# Tuning a nanobody against archaeal Gar1

The surface this nanobody covers is a patch of beta strands and their connecting loops, with nonpolar side chains lying among acidic and basic ones. It belongs to Gar1, an H/ACA RNA-protein complex protein, here from a Candidatus Methanomethylophilaceae archaeon. Every structure and binding verdict below is a prediction from a modeled interface, not a measurement.

Target sequence: MDYLGEVETITHDGKIIVRAVTTPDVNNTVFDSLEHKIGTVKRVFGPVDSPYVTVLPTTKADLNGYLNKKTYFKGENRNGKDKGRRGRN

Starting nanobody: QVQLVESGGGLVQPGGSLRLSCAASGSADYVLYRGWYRQAPGKQRELVAHIYSSGSTRYADSVKGRFTISRDNAKNTVYLQMNSLKPEDTAVYYCNELSLEEAEDEDEDDDIEDSWGQGTQVTVSS

Here is the predicted structure of the unmutated complex.
């Protein structure tokens, strides 16, 4: 698992906004520091040197507990039969 | 929508100081950061400083220890205090804000707003 960044804000409709240090792919799974699933990546936005990530949580209960917490992600395995780099651009 | 207006630029001698201001008008549901970028003639625009919604700050290496970003939330204004100015600091300085507007339908993506001011010239010369 790779470090994603810290949760910066939570929207009223229950989206988690992470200030990221890297750019995951959409639908990657996001975890807390104890490896518990938080949710999935919905969108990546912002400038290249300060990316932001919208995470859709698995549950909308108690979301404020994630504020300022470190997050991690797990990408898809790209070493299989895929000969191309489809997510690199 | 958010509109940004910079002020405080000018001509100053090396070693001098200036304070830039960036007043924001309008509204956004979530301001992610405000900051300053600069662009010297013939160069690409570069980050100078960000202040994030948490209050944390980030600076370009070339300005650390000399420049300070701050904010006054009551006035919806961000400041850049520039001390020990050098000729290399000569540039147009732009205020910038990244923000979100929540979509009415929670299943839709929020609107991303990347707002820029018109710029203010800073010239450091003897």
């Amino acid at each position: 698992m790779d470090y994603l960044g810290e949760v910066e804000t939570i929207t009223h409709d229950g989206k988690i906004i992470v200030r990221a240090v890297t750019t995951p792919d959409v639908n990657n799974t996001v975890f807390d520091s104890l490896e518990h699933k938080i949710g999935t990546v919905k969108r990546v936005f912002g400038p290249v040197d300060s990316p932001y990530v919208t995470v859709l949580p698995t549950t909308k209960a108690d979301l404020n507990g994630y504020l300022n917490k470190k997050t991690y992600f797990k990408g898809e395995n790209r070493n299989g039969k895929d000969k191309g780099r489809r997510g690199r651009n | 929508q958010v509109q940004l207006v910079e002020s405080g630029g000018g001509l100053v001698q090396p070693g001098g100081s200036l304070r830039l201001s960036c007043a924001a008008s309008g509204s956004a549901d979530y301001v992610l950061y405000r900051g300053w970028y600069r662009q010297a003639p013939g160069k690409q625009r570069e980050l100078v400083a960000h202040i994030y919604s948490s209050g944390s700050t980030r600076y370009a290496d070339s300005v650390k220890g000399r420049f300070t970003i701050s904010r006054d939330n009551a006035k919806n204004t961000v400041y850049l205090q520039m001390n020990s100015l050098k000729p290399e600091d000569t540039a147009v300085y732009y205020c910038n804000e990244l923000s979100l507007e929540e979509a009415e339908d929670e299943d839709e993506d929020d609107d991303i707003e990347d707002s820029w001011g018109q710029g203010t010239q800073v010239t450091v010369s003897s």

Numbering is sequential along each chain, not by an antibody scheme. CDR1, CDR2 and CDR3 are the nanobody's binding loops, and swaps are always in the nanobody. Each trial builds on the best design so far, and its swaps are dropped unless I say they are kept.

## Trial 1: proline in place of Glu106

The predicted consequence of this CDR3 swap is stronger binding, so it is kept. Glutamate rests against Gar1's Asp13 and forms a salt bridge with its Lys60. Proline stays against Asp13 and trades the bridge for a backbone hydrogen bond to Gar1's Lys15. Its ring may usefully stiffen the loop, although the nanobody's Leu98 and Glu102 lose some packing.

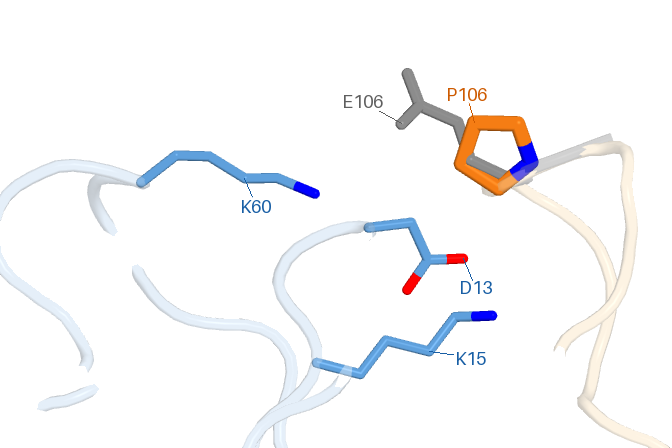
Proline (orange) in place of Glu106 (gray), with Gar1's Asp13, Lys15 and Lys60 in blue. Here and below, any dashes link polar atoms that lie close in one sampled model; the text counts only contacts that most of the models share.

## Trial 2: tryptophan in place of Ala103, glutamate in place of Asp110

With these CDR3 swaps, predicted binding deteriorates. Alanine only grazes Gar1's Asp13, and tryptophan finds no lasting partner. Glutamate retains aspartate's salt bridge to Gar1's Lys15 and adds one to its Arg43, while the nanobody's Arg58 loses its bridge to Gar1's Asp49. The contacts don't clearly explain the decline.

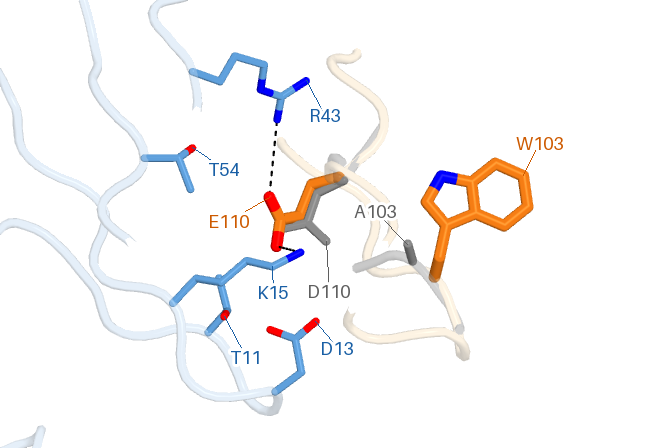
Glutamate in place of Asp110 and tryptophan in place of Ala103, with Gar1's Asp13, Lys15 and Arg43.

## Trial 3: methionine in place of Tyr30, isoleucine in place of Leu32, tyrosine in place of Arg58, serine in place of Leu100

This set seems to disfavor the modeled complex strongly, leaving no reliable pose. Beforehand, CDR1's Tyr30 lies on Gar1's Thr11 and CDR2's Arg58 pairs with Gar1's Asp49. Leu32 (CDR1) and Leu100 (CDR3) cover the target's Phe45, along with its Tyr52 and Ile17 respectively. Serine is a poor substitute on such oily ground, but no single swap can be blamed.

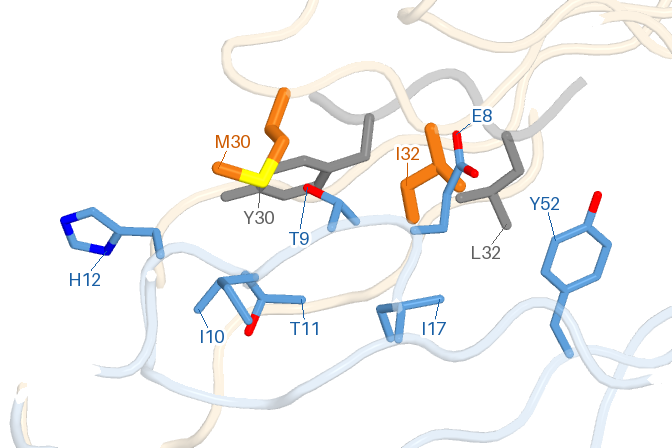
Methionine in place of Tyr30 and isoleucine in place of Leu32, with Gar1's Thr11, His12, Ile17 and Tyr52.

## Trial 4: arginine in place of Tyr30, leucine in place of Pro106

These swaps are predicted to make the nanobody a far weaker binder, and it cannot be placed with confidence. They remove the CDR1 tyrosine that hydrogen-bonds to the backbone of Gar1's His12, and the CDR3 proline beside Gar1's Asp13. Both replacements are more flexible, which may unsettle this edge of the site.

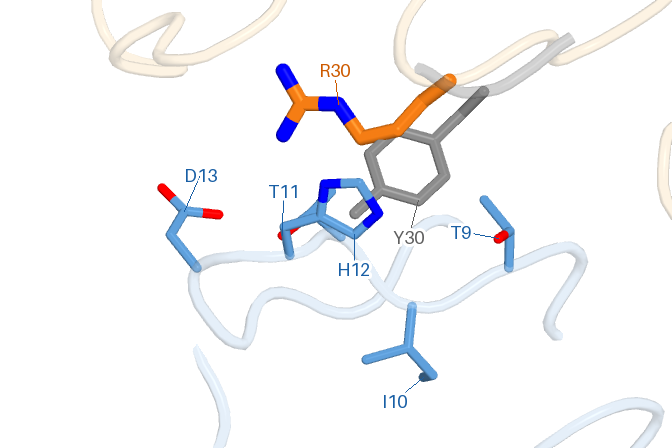
Arginine in place of Tyr30, with Gar1's Thr11, His12 and Asp13.

## Trial 5: leucine in place of His50, glutamine in place of Pro106

The outcome for predicted engagement is a loss. CDR2's histidine only brushes Gar1's Ser50, and leucine holds no steady contact. Glutamine reproduces proline's contacts with Gar1's Asp13 and Lys15, while the nanobody's Ser53 stops packing on Gar1's Glu8. Proline's rigidity may be what is missed, though the CDR2 swap could also be responsible.

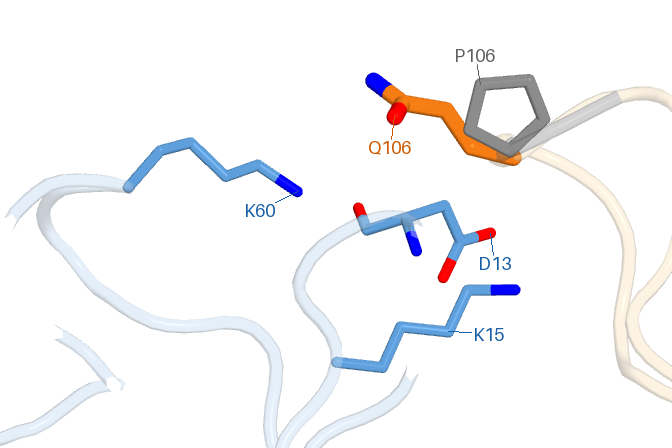
Glutamine in place of Pro106, with Gar1's Asp13, Lys15 and Lys60.

## Trial 6: leucine in place of Tyr30

The computed consequence of this lone CDR1 swap is weaker binding. Leucine packs against Gar1's Thr9 and Thr11, but has no hydroxyl and loses tyrosine's hydrogen bond to the backbone of Gar1's His12. Contacts shift elsewhere too, but the likely lesson is that nonpolar bulk alone is not enough here.

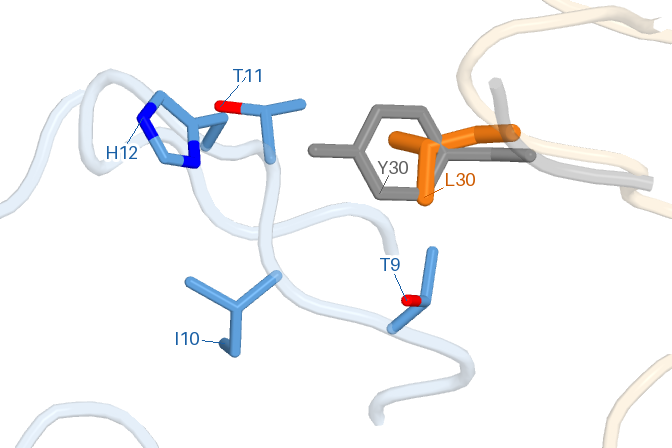
Leucine in place of Tyr30, with Gar1's Thr9, Thr11 and His12.

## Trial 7: aspartate in place of Ser56

Predicted binding holds steady with this CDR2 swap. Serine hardly reaches Gar1's Arg19, whereas aspartate forms a salt bridge with it. Meanwhile, the nanobody's Ser53 loses a hydrogen bond to Gar1's Glu8, so gain and loss may cancel. Surface salt bridges also compete with water and often yield little.

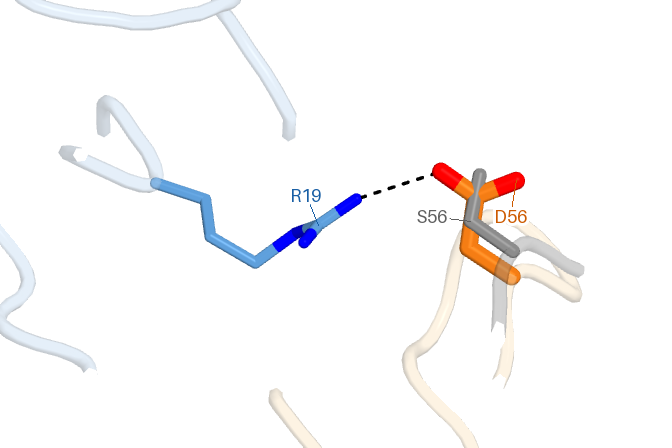
Aspartate in place of Ser56, with Gar1's Arg19.

## Trial 8: phenylalanine in place of Leu100, lysine in place of Glu102, glutamate in place of Asp109, histidine in place of Asp110

Together, these CDR3 swaps seem to disfavor the modeled complex heavily. Phenylalanine leaves Gar1's Phe45 for its Thr11, keeping Ile17. Lysine gives up glutamate's hydrogen bonds to the backbone of Gar1's His12 and Asp13. Position 109 moves its salt bridge from the target's Lys42 to Arg43, and histidine loses aspartate's bonds to the target's Lys15 and Arg43. Shedding so many polar links plausibly outweighs removing acids near Gar1's Asp13.

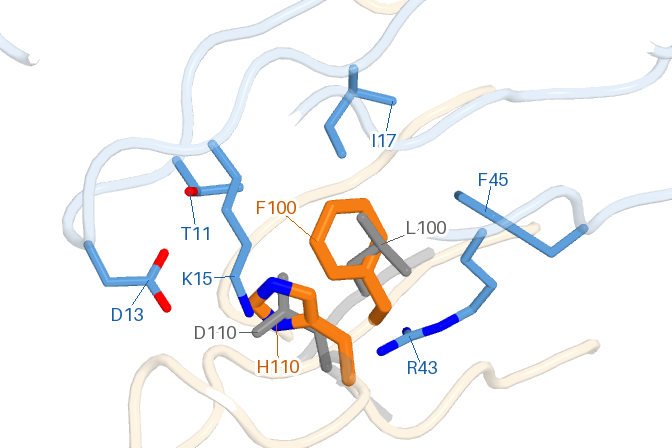
Histidine in place of Asp110 and phenylalanine in place of Leu100, with Gar1's Lys15, Ile17, Arg43 and Phe45.

## Trial 9: aspartate in place of Ser53, glutamine in place of Ser54, arginine in place of Leu100, arginine in place of Ala103

This combination is expected to make binding much less potent, and no trustworthy pose emerges. Ser54 (CDR2) and Ala103 (CDR3) have little contact to lose. The likelier culprits are aspartate, an acid where Ser53 hydrogen-bonds to Gar1's Glu8, and arginine at 100, a charge where leucine covers Gar1's Ile17 and Phe45.

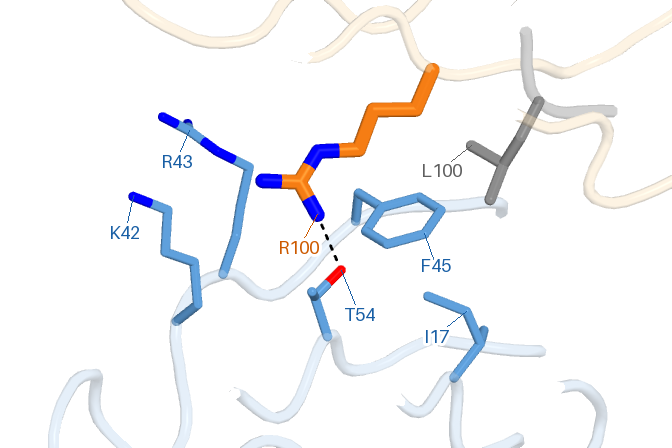
Arginine in place of Leu100, with Gar1's Ile17, Arg43 and Phe45.

## Trial 10: phenylalanine in place of Tyr52, phenylalanine in place of Leu98, glycine in place of Ala103, valine in place of Ile112

The predicted outcome for engagement is essentially no change. In CDR2, position 52 stays on Gar1's Arg19 but loses its hydrogen bond to Gar1's Ser50. In CDR3, Phe98 extends leucine's contact with the target's Tyr52 to Phe45, Gly46 and Pro47. Valine holds Gar1's Phe45 but lets go of its Arg43, and glycine loses alanine's faint touch. These shifts may offset one another.

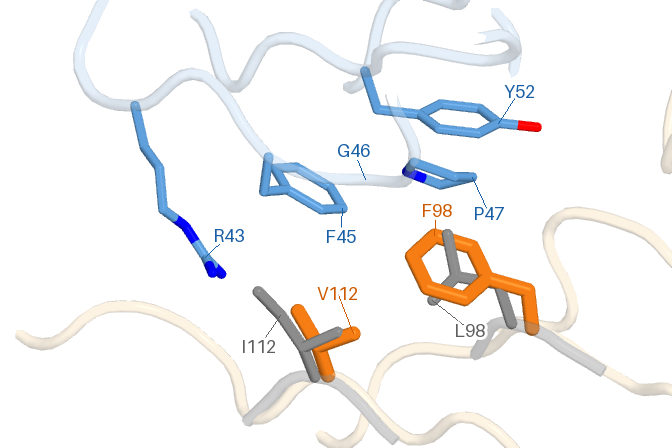
Phenylalanine in place of Leu98 and valine in place of Ile112, with Gar1's Arg43, Phe45, Pro47 and Tyr52.

## Trial 11: isoleucine in place of Leu100

In the model, the consequence of this CDR3 swap is preserved binding. Isoleucine keeps leucine's contact with Gar1's Ile17 but not with its Phe45, and the nanobody's Arg58 loses its salt bridge. A similarly sized aliphatic side chain apparently suffices here.

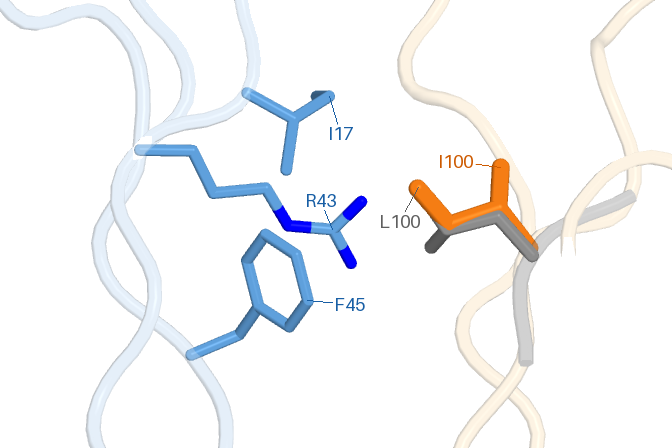
Isoleucine in place of Leu100, with Gar1's Ile17, Arg43 and Phe45.

## Trial 12: threonine in place of Ser54, valine in place of Glu102

Predicted binding improves over the best design so far, and both swaps are kept. In CDR2, serine skims Gar1's Arg19, while threonine settles against its Glu8. In CDR3, valine forfeits glutamate's hydrogen bonds but packs on Gar1's Thr11, His12 and Asp13 without a like charge. Elsewhere in the nanobody, Ser56 bonds to Gar1's Arg19, Leu98 regains Gar1's Phase-free contact with Phe45, and Leu100 loses its packing. Neither swap can take sole credit.

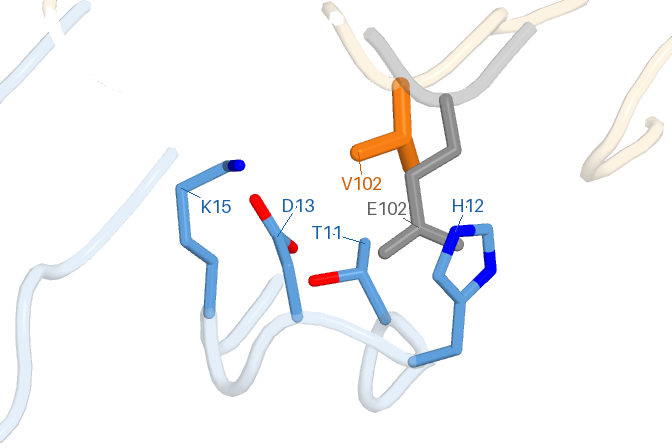
Valine in place of Glu102, with Gar1's Thr11, His12 and Asp13.

## Trial 13: threonine in place of Tyr30, tyrosine in place of Ser53, isoleucine in place of Val102, glutamate in place of Asp109

These swaps seem to disfavor the predicted complex sharply. In CDR3, isoleucine matches valine's contacts and glutamate adds a salt bridge to Gar1's Arg43. However, CDR1's short threonine scarcely reaches Gar1's Thr9 and Thr11 and loses the bonds to its His12. CDR2's tyrosine packs on Gar1's Glu8 without serine's hydrogen bond. Those losses are the likeliest cause.

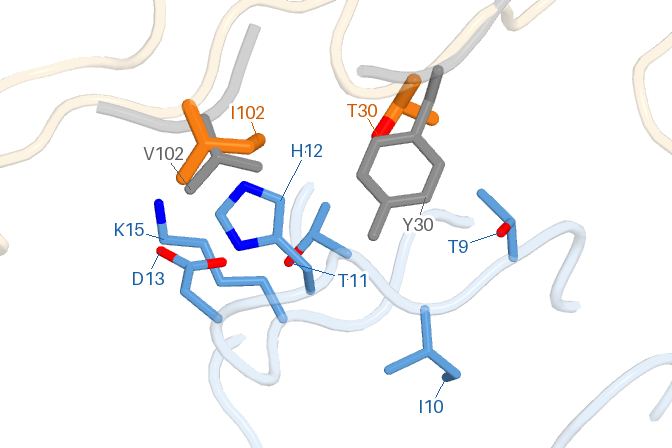
Isoleucine in place of Val102 and threonine in place of Tyr30, with Gar1's Thr9, Thr11, His12 and Asp13.

## Trial 14: phenylalanine in place of Leu98

This CDR3 swap is predicted to leave the nanobody about equally potent. Leucine already covers Gar1's Phe45 and Tyr52, and the ring adds its Gly46 and Pro47. The wider footprint brings no clear benefit, perhaps because leucine buries the part that matters.

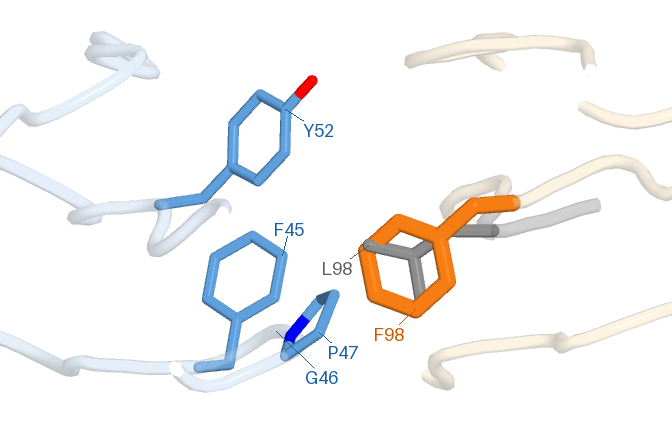
Phenylalanine in place of Leu98, with Gar1's Phe45, Gly46, Pro47 and Tyr52.

## Trial 15: aspartate in place of Tyr52

The modeled outcome of this CDR2 swap is a loss of engagement. Tyrosine lies against Gar1's Arg19. Aspartate forms a salt bridge with that arginine but also sits close to Gar1's acidic Glu8, and the nanobody's Ser56 loses its bond to Arg19. Repulsion and the missing ring probably cost more than the bridge returns.

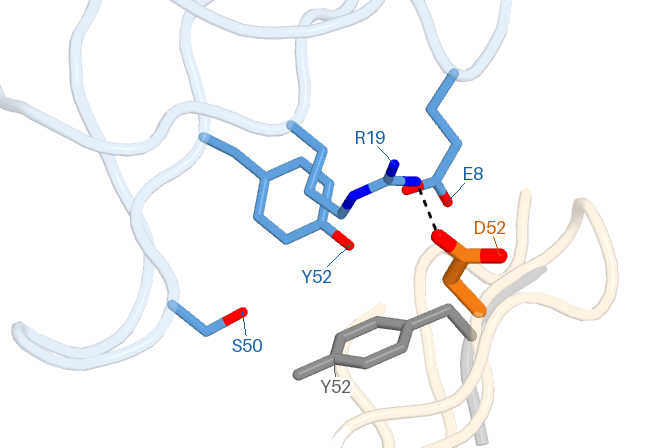
Aspartate in place of the nanobody's Tyr52, with Gar1's Glu8, Arg19 and Ser50.

## Trial 16: histidine in place of Tyr33, asparagine in place of Thr54, phenylalanine in place of Leu98, glutamate in place of Val102

The predicted consequence is stronger binding, so all these swaps are kept. CDR1's histidine retains tyrosine's packing on Gar1's Pro47 and Tyr52 and adds a hydrogen bond to the latter. CDR2's asparagine leaves Gar1's Glu8 to bond with its Asn68. In CDR3, phenylalanine again reaches Gar1's Gly46 and Pro47, and glutamate restores the bonds to the backbone of Gar1's His12 and Asp13, despite the like charge. Phenylalanine alone made no difference, so the added hydrogen bonds, or the combination, may explain the gain.

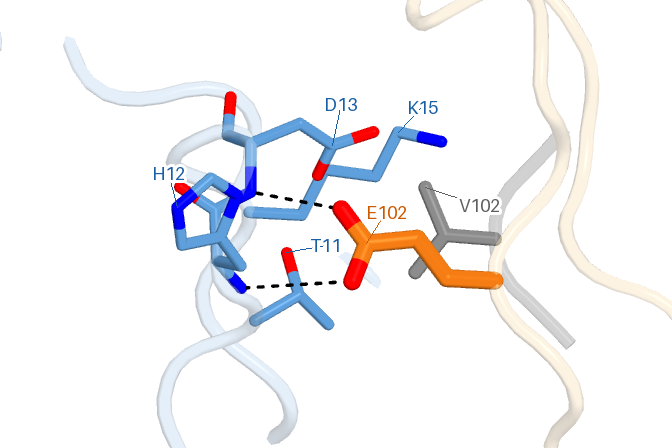
Glutamate in place of Val102, with Gar1's Thr11, His12 and Asp13.

## Trial 17: leucine in place of His33, tryptophan in place of Phe98

With this pair, computed binding declines. CDR1's leucine still packs on Gar1's Pro47 and Tyr52 but cannot make histidine's hydrogen bond. CDR3's tryptophan keeps Gar1's Phe45, Gly46 and Pro47 and loses its Tyr52. Both loosen the hold on that target tyrosine, which may account for the drop.

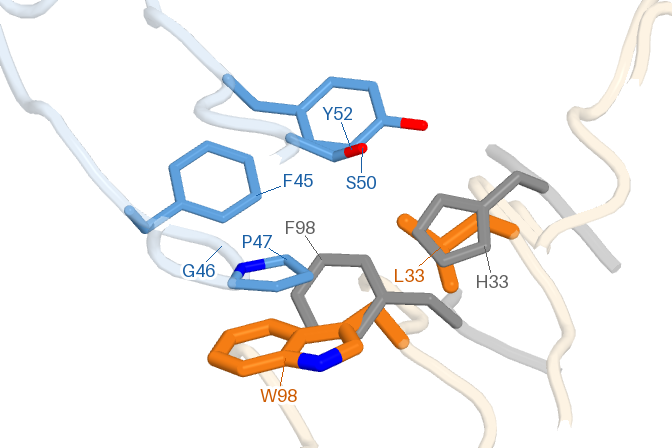
Tryptophan in place of Phe98 and leucine in place of His33, with Gar1's Phe45, Pro47 and Tyr52.

## Trial 18: proline in place of Glu102

This CDR3 swap seems to disfavor the modeled complex. Proline touches only Gar1's His12, losing glutamate's hydrogen bonds and its contact with Gar1's Asp13. Valine also lacked those bonds but packed more widely, so this position may need either bonding or broad packing.

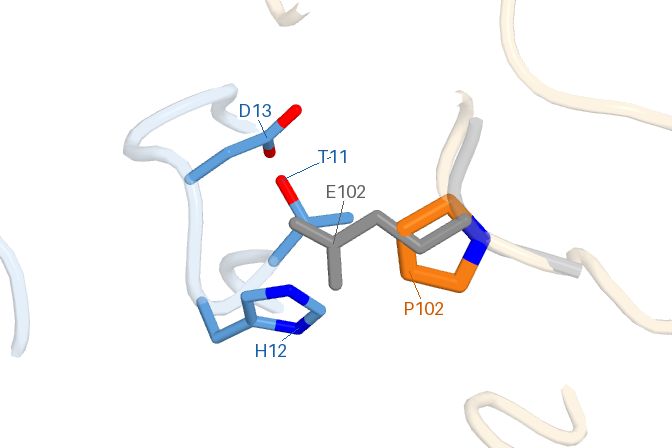
Proline in place of Glu102, with Gar1's Thr11, His12 and Asp13.

## Trial 19: glutamate in place of Leu32, histidine in place of Tyr52, alanine in place of Ser53, methionine in place of Glu102

These swaps are predicted to make binding far weaker, with no dependable pose. Glutamate puts a charge where CDR1's leucine covers Gar1's Ile17, Phe45 and Tyr52. In CDR2, histidine replaces the ring on Gar1's Glu8 and Arg19, and alanine removes a hydroxyl that bonds to Glu8. CDR3's methionine cannot make glutamate's side-chain hydrogen bonds. Any of these could contribute.

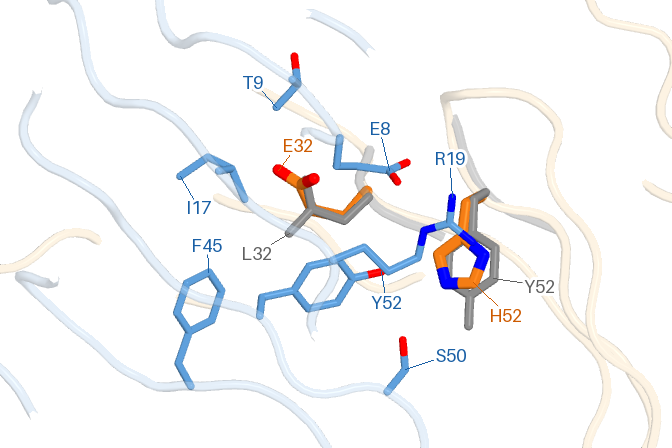
Glutamate in place of Leu32 and histidine in place of Tyr52, laid onto the earlier design's pose, with Gar1's Glu8, Ile17, Arg19 and Phe45.

## The resulting design

The overall best comes from trial 16. It differs from the start by His33, Asn54, Phe98 and Pro106, and is predicted to bind far better, with a confidently modeled interface.

Final nanobody: QVQLVESGGGLVQPGGSLRLSCAASGSADYVLHRGWYRQAPGKQRELVAHIYSNGSTRYADSVKGRFTISRDNAKNTVYLQMNSLKPEDTAVYYCNEFSLEEAEDPDEDDDIEDSWGQGTQVTVSS

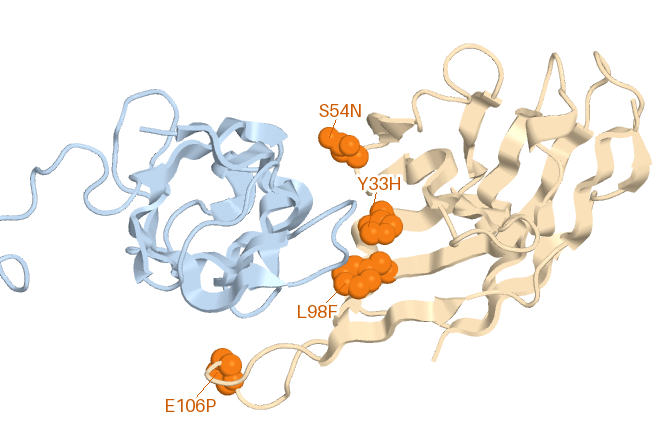
The whole complex, with Gar1 pale blue, the nanobody pale orange and side chains that differ from the start as orange spheres.

## What Gar1 wants from a binder

The predictions favor nonpolar cover over Gar1's Ile17, Phe45, Pro47 and Tyr52. On the nanobody, that means leucine at 32, leucine or isoleucine at 100, leucine or phenylalanine at 98, and isoleucine at 112. Histidine at 33 adds a hydrogen bond there.

Around that core, they favor the nanobody's Tyr30 bonding to Gar1's His12, an aromatic ring at 52 against Gar1's Arg19, Ser53 bonding to Gar1's Glu8, and Asn54 reaching Gar1's Asn68. In CDR3, the better designs carry glutamate or valine at 102, proline at 106, and aspartates at 109 and 110 facing Gar1's Arg43 and Lys15.

The predictions argue against leucine at 30, aspartate at 52 and proline at 102, each tested alone. Charges at 32 or 100 also look risky, though they appear only in combinations. An extra salt bridge is no guarantee of better predicted binding, especially when it costs an existing hydrogen bond.